A phenylalanine in a loop near the target's C-terminus is the landmark of this site, with two loops of the starting nanobody meeting on it. The target is a Mycobacterium protein of the nuclear transport factor 2 family, possibly just one domain of it. All structures and binding effects here come from computation, not measurement.

Target sequence: MPQTAADPPKSDEDQIREVLSGVVEAYNNADFNKYVSYFCPSERSGLGDVSQLRQNRSDTGRLSFDDISIDVTGDTAKVTATATVENEDEPDTQTVDFVKEDGRWMMLLFEDKCSA

Starting nanobody: EVQLVESGGGLVQPGGSLRLSCAASGFTHSYYAMSWVRQAPGKGLEWIGRINNLGIIIYNPSLKSLVTISRDNSKNTLYLQMNSLRAEDTATYYCARNDDDDSRSSDLDADYWGQGTTVTVSS

Structure prediction before any mutation:
């Protein structure tokens, strides 16, 4: 028997929560390469460049999510969260689509399909 | 009562730059997703980009290097900065307030539109 047990595989919900945490951290640090990596390939060319991300981050202040609800259906998910940015008074509750492709969960905001 | 007024259009030389404004009245624009859309003469509508109510921006991938969207909440005003303009960028430019339902698509699903401002790129 092995001397240590392997960690259990992450659930789809846990993987999606990690993507959400990652995208928020990347946005808050204006880390453009990490930020775009959390989006479906079809979305990435529409996310601008590093200077646009820095300006957007400066304009909004820090981003956070609360009250996250995840509804997984096969290789798609609907994620509802309440988002807050420092420079806006009103939080916003939005539903965002996620798509799993090649074992990765990614955000789909504008396009009809995740792959280009 | 809801109004969107675009301004800043005009004649510009190829390679030039221009900043368009969209002044919102009758609502707080930062509570909605807002879009820039253009229509070249004799063509259909082309979505440029969208800023959601959190201030997060997504662009039409074919236009990303041309444009930058921003806003000034203290003036209730949305901006479109355009650089390196070419003749094919000649169009009427509109701002629009998106329906606050599902905002997933690159789209033209808006409940209020401005009258537009015309940009002409010509030497």

Numbering runs sequentially along each chain, without an antibody scheme. That phenylalanine is target Phe110, contacted by binder Arg50 and Ile58 in CDR2 and Ser106 in CDR3. Each mutant is compared with the parent sequence, meaning the best design so far.

## Mutant 1: Y31M, Y59A

Binder Tyr31 in CDR1 rests on target Glu90. Tyr59 in CDR2 pairs its backbone with target Gly46 and lies against Gly48 and Gln52. Replacing both gives a predicted loss. No reliable pose emerges, so lost aromatic packing is only a possible cause.

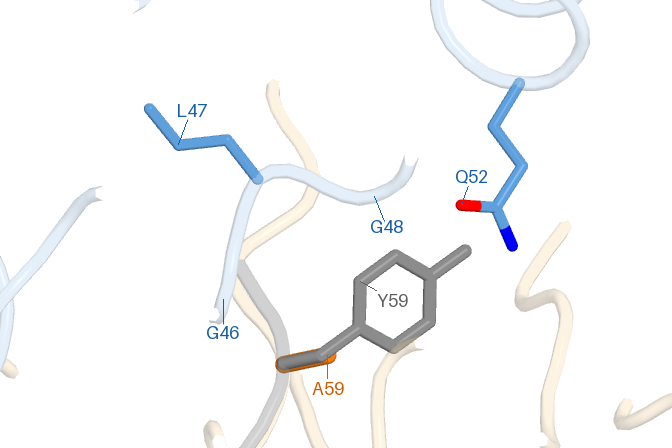
Y59A overlaid on the parent pose near target Gly46 and Gln52, with the old side chain gray, the new one orange and target residues blue. Throughout, dashed lines are the polar contacts of just the one model drawn; a bond that most other predictions lack is treated as absent in the text.

## Mutant 2: R104E, S106N

In CDR3, Arg104 forms a salt bridge with target Asp97, touches Leu109 and hydrogen-bonds to the Glu111 backbone. Binder Ser106 pairs backbones with target Phe110. This mutant ranks worse and cannot be placed confidently. Glutamate may be repelled by Asp97, though the pair doesn't isolate that effect.

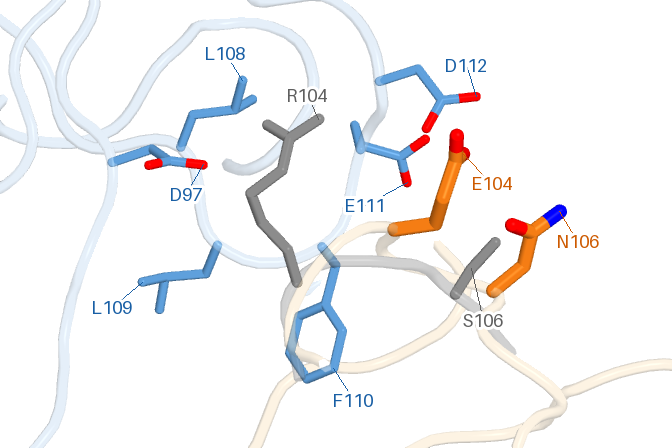
R104E and S106N overlaid on the parent pose beside target Asp97 and Phe110.

## Mutant 3: I58V, R104F

These mutations shorten Ile58, which leans on target Phe110, and remove the charge that Arg104 offers target Asp97. The mutant comes out behind in the prediction. With no dependable pose, contacts cannot tell us why.

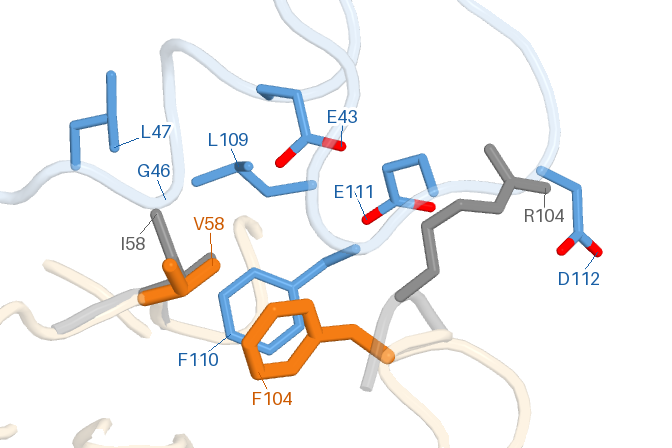
I58V and R104F on the parent pose, near target Leu47, Leu109 and Phe110.

## Mutant 4: I56Y, Y59G

Ile56 in CDR2 only grazes target Tyr35 and Asn56, while binder Tyr59 holds the target's Gly46 loop. The result is a predicted loss, with an uncertain pose. Glycine could loosen the paired backbone, and tyrosine may be too bulky at 56.

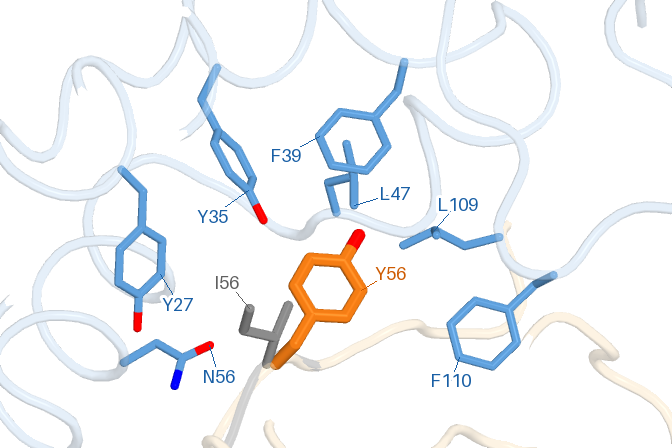
I56Y on the parent pose among target Tyr35, Phe39 and Asn56.

## Mutant 5: S106F

Binder Ser106 reaches target Phe110 through a backbone hydrogen bond. With phenylalanine there, the ranking is about the same and the parent sequence stays. The new residue has no steady contact, which suggests that this bond is dispensable.

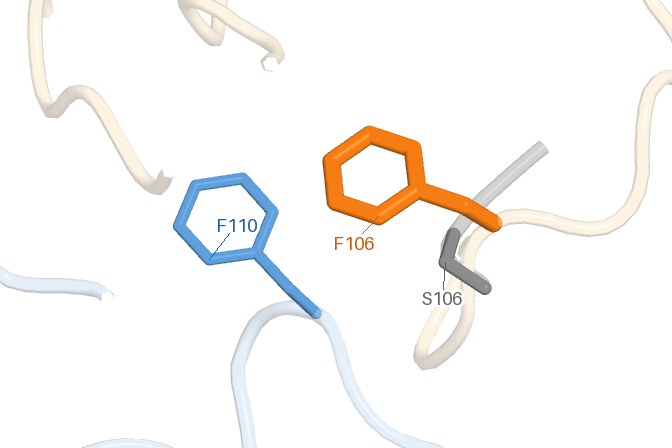
S106F shown with target Phe110.

## Mutant 6: I56R, S106R

Arginines replace Ile56, lightly touching target Tyr35 and Asn56, and Ser106, bonded to target Phe110. The pair ranks worse. There is no trustworthy pose, but a charge at 56 could be costly near the target's aromatic side chains.

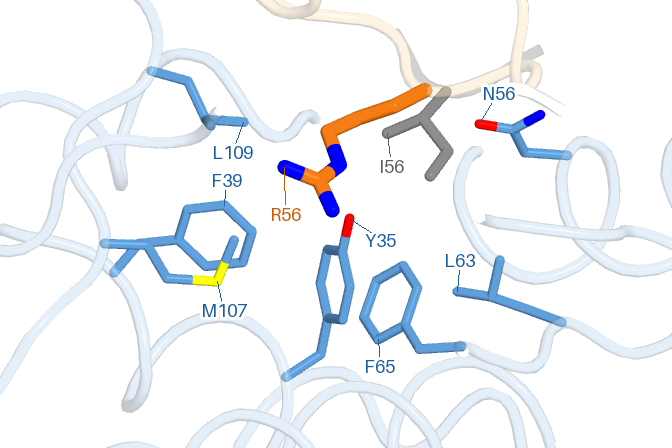
I56R overlaid on the parent pose near target Tyr35, Phe39 and Met107.

## Mutant 7: G55Q, R104M

The backbone of CDR2 Gly55 hydrogen-bonds to target Asn56, and binder Arg104 pairs with target Asp97. The prediction is roughly level, so neither mutation is kept. Glutamine retains the backbone bond and reaches target Thr60, while methionine keeps only the contact with target Leu109. Either the salt bridge is expendable or new contacts offset its loss.

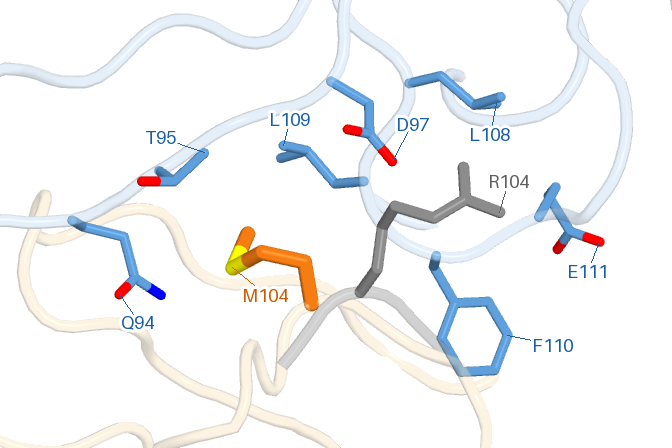
R104M beside target Asp97, Leu109 and Glu111.

## Mutant 8: G55W

Gly55 has no side chain and offers just its backbone bond to target Asn56. Tryptophan brings a predicted gain and joins the parent sequence. The pose shifts, with the indole lying against target Thr60, Val85 and Glu88 and hydrogen-bonding to Asp92. The added buried surface probably outweighs the losses, which include binder Arg71's salt bridge to target Glu88.

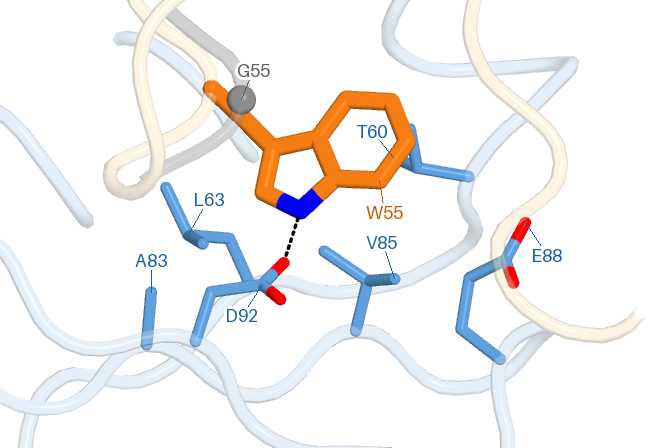
G55W near target Thr60, Val85 and Asp92, with the old binder overlaid on the new pose.

## Mutant 9: I56W, Y59Q

Binder Ile56 now nestles against target Phe39, Met107 and Leu109, and Tyr59 still contacts target Gly46 and Gln52. This mutant comes out far behind in the prediction and lacks a reliable pose. Crowding at 56 is plausible, as is poorer packing at 59.

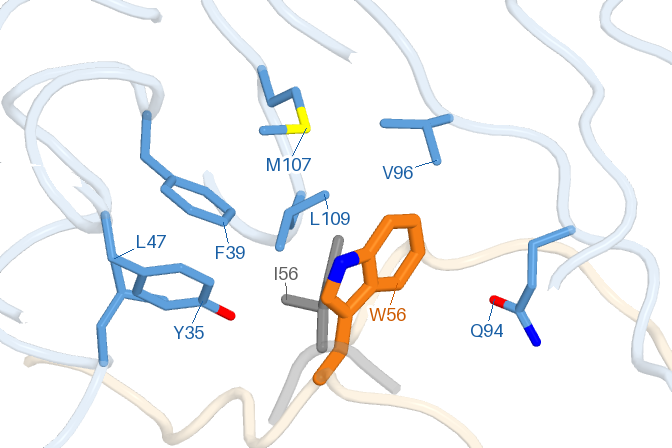
I56W among target Phe39, Met107 and Leu109.

## Mutant 10: Y59R, R104Y

Tyr59 sits by target Gly46 and Gln52, while Arg104 bridges to target Asp97 and runs along Leu108 to Phe110. Exchanging their side chains causes a large predicted loss. The pose is unresolved, and either mutation could be responsible.

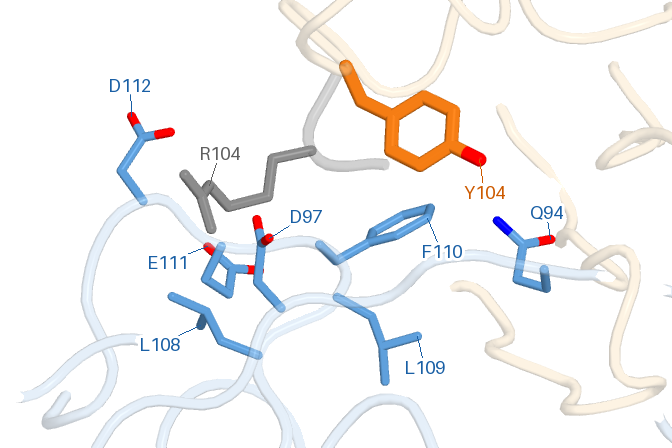
R104Y on the parent pose beside target Asp97 and Leu109.

## Mutant 11: W55A

This removes the indole contacting target Thr60, Val85, Glu88 and Asp92. The mutant ranks worse. Alanine makes only the backbone bond to target Asn56, as glycine did, supporting the idea that the large ring itself is useful.

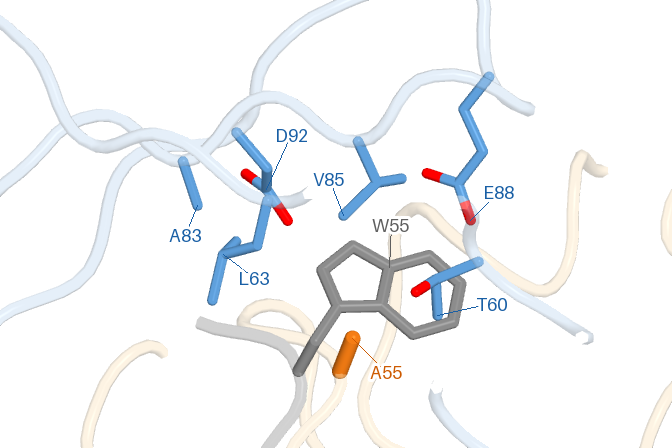
W55A near target Thr60, Val85 and Asp92.

## Mutant 12: R50Y, Y59D

Binder Arg50 lies against target Phe110, and Tyr59 against the target's Gly46 loop and Gln52. The predicted loss is large, and no pose is convincing. Aspartate may suit the paired backbone poorly, but the share due to R50Y is unknown.

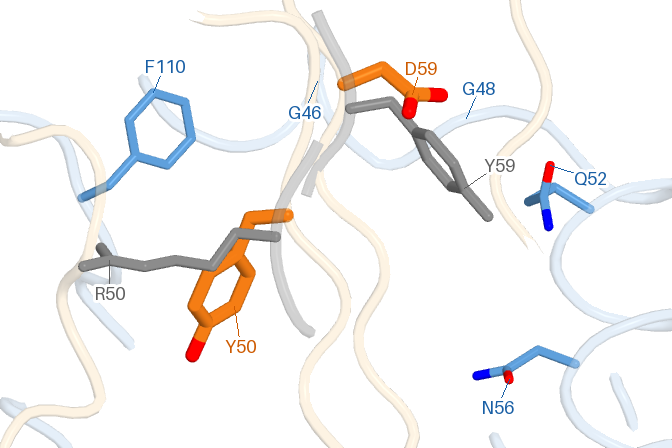
R50Y and Y59D with target Gly46, Gln52 and Phe110.

## Mutant 13: D100P

Asp100 in CDR3 has no steady target contact. Proline leaves the ranking essentially unchanged and is not carried forward. It makes no steady contact either, but binder Ser105 gains a backbone bond to target Phe110 while Arg104 loses its bridge to target Asp97. This loop seems able to trade contacts.

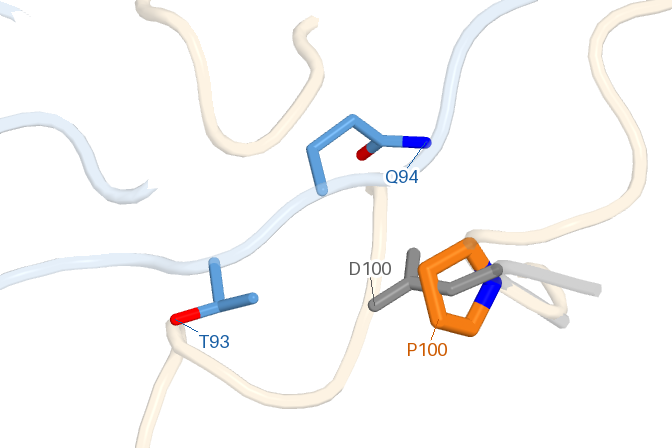
D100P shown with target Thr93 and Gln94.

## Mutant 14: I58W, Y59N

Ile58 touches target Leu47 and Phe110, and Tyr59 meets target Gly46 and Gln52. The mutant ranks far worse. Yet tryptophan still reaches Phe110, and asparagine keeps the backbone pairing while adding hydrogen bonds to Gly46 and Gln52. Such bonds replace bonds to water, so they may not repay lost packing, including that of binder Trp47 on target Phe110.

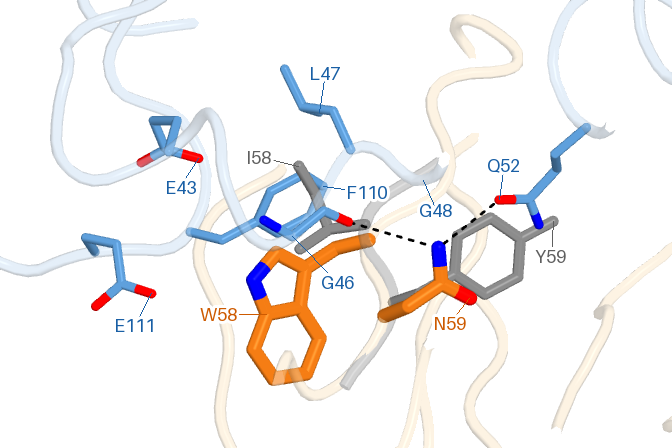
I58W and Y59N beside target Gly46, Gln52 and Phe110.

## Mutant 15: N53S, I57L

In CDR2, Asn53 contacts target Asp92 and hydrogen-bonds with Thr93 and Gln94. Binder Ile57 brushes target Gly46, Leu47 and Asn56. The pair comes out behind in the prediction. Leucine settles against Asn56, while serine stays beside Asp92 and Gln94 but loses both hydrogen bonds, a likely part of the cost.

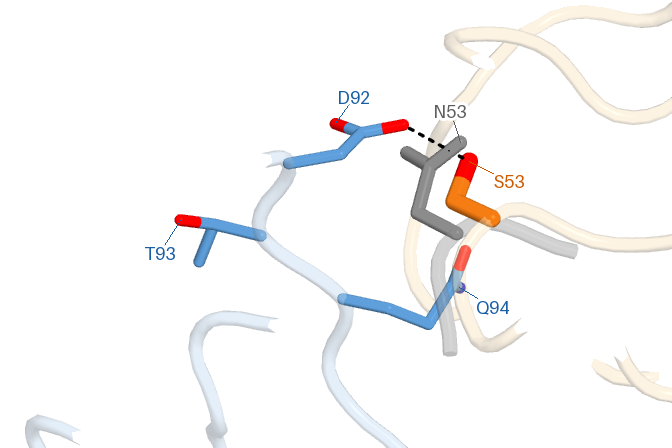
N53S next to target Asp92, Thr93 and Gln94.

## Mutant 16: S103D, L108F

In CDR3, Ser103 skims target Leu109 and Phe110, and binder Leu108 has no steady contact. Together the mutations give a predicted gain, and both enter the parent sequence. Aspartate only grazes target Gln94 to Val96 and Leu109, and phenylalanine finds no steady partner, so the contacts don't explain the result.

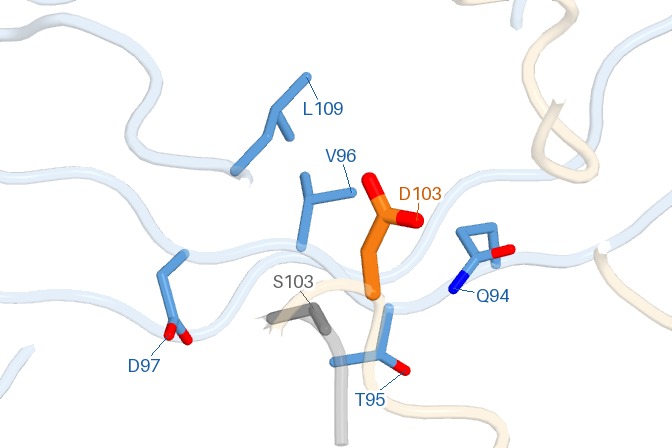
S103D near target Gln94, Val96 and Leu109.

## Mutant 17: W55A, D103S

Trp55 covers target Thr60, Val85 and Glu88 and bonds to Asp92, whereas binder Asp103 makes glancing contacts around target Gln94. This mutant falls far behind in the prediction. Alanine returns to the backbone bond with target Asn56, and serine skims target Leu109 and Phe110. Since W55A alone also ranks worse, the missing indole probably contributes.

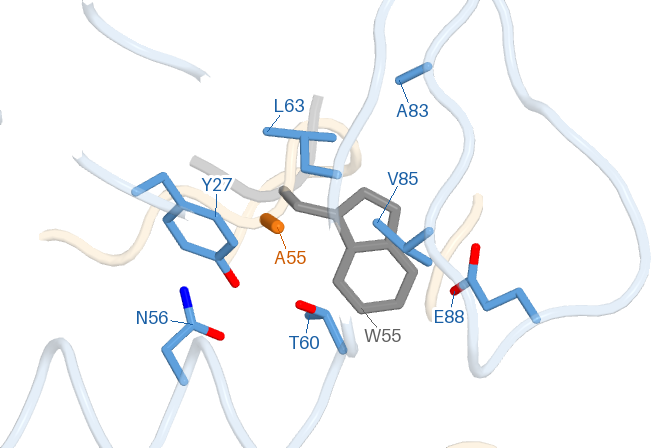
W55A with target Asn56, Thr60 and Val85.

## Mutant 18: Y32K, D103S

Tyr32 in CDR1 has no steady contact, and Asp103 only brushes the target around Gln94 and Leu109. The mutant ranks better and becomes the parent sequence. In a shifted pose, Lys32 forms a salt bridge with target Asp92, Ser103 grazes target Phe110, and binder Leu54 gains packing against target Ala83 and Val85. The charge pair is an appealing explanation, although Y32K is not tested alone.

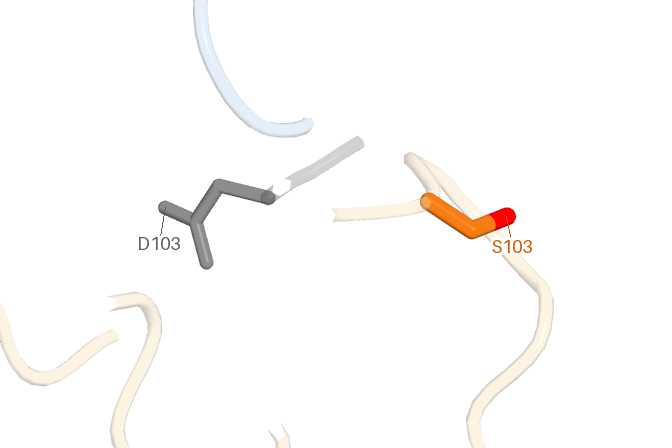
D103S with the old binder overlaid on the new pose and no target residue close enough to draw.

## Mutant 19: I56V, Y59V

Ile56 rests on target Phe39 and Leu109, while Tyr59 pairs with target Gly46 and touches Gln52. The double valine comes out ahead in the prediction and is kept. Val56 retains target Leu109, and Val59 preserves the backbone pairing while contacting target Gly48. Binder Trp55 now reaches target Phe39 and Met107. Trimming residue 56 may make room for the indole, and beta-branched valine should suit an extended backbone at 59, but the effects are not separated.

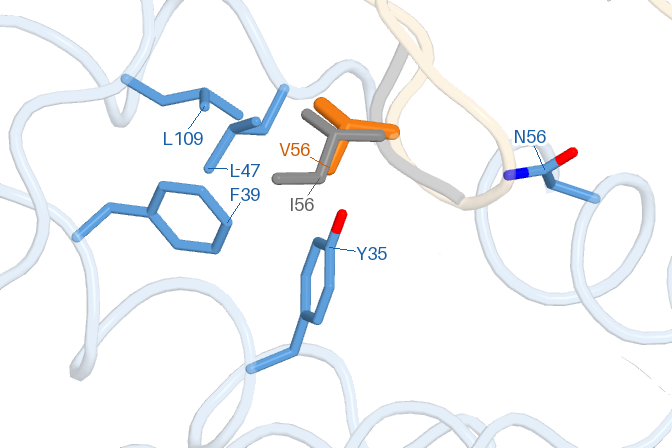
I56V among target Tyr35, Phe39 and Leu109.

## What this target wants

Mutant 19 is the best design overall, ranking far better than the start with a confidently predicted interface. It carries Y32K, G55W, I56V, Y59V and L108F.

Final sequence: EVQLVESGGGLVQPGGSLRLSCAASGFTHSYKAMSWVRQAPGKGLEWIGRINNLWVIIVNPSLKSLVTISRDNSKNTLYLQMNSLRAEDTATYYCARNDDDDSRSSDFDADYWGQGTTVTVSS

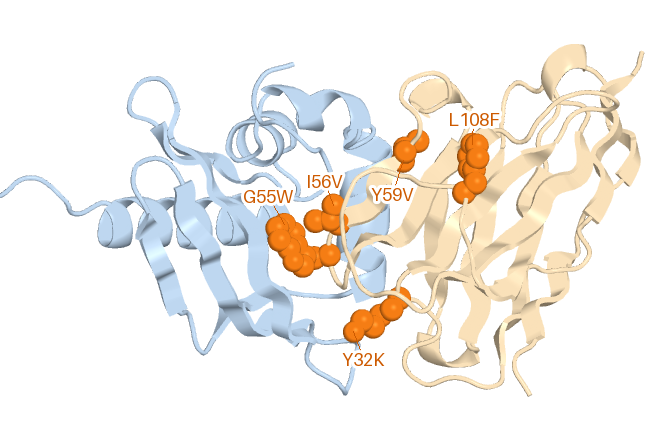
The final complex, with the target pale blue, the binder pale orange and side chains that differ from the start as orange spheres.

The predictions favor an interface built on CDR2, most clearly with tryptophan at binder position 55. In the final model it occupies a hydrophobic pocket formed by target Val23, Tyr27, Tyr35, Phe39, Leu63, Phe65 and Met107. Beside it, modest aliphatic side chains are favored: Val56 on target Leu109 and Ile58 on target Phe110. Position 59 appears to want a hydrophobic, strand-friendly residue, valine or tyrosine, that supports backbone pairing with target Gly46.

Around that core, the favored design uses polar partners: Lys32 for target Asp92, Asn53 for target Gln94 and Arg104 for target Asp97, though that last bridge appears negotiable. Binder positions 100 and 106 each tolerate the single mutation tried, and the role of binder Phe108 is unexplained.

The predictions argue against glycine or alanine at 55. They also disfavor designs with bulky or charged residues at 56, tiny or strongly polar ones at 59, and acidic or aromatic ones at 104, although those warnings all rest on paired mutations.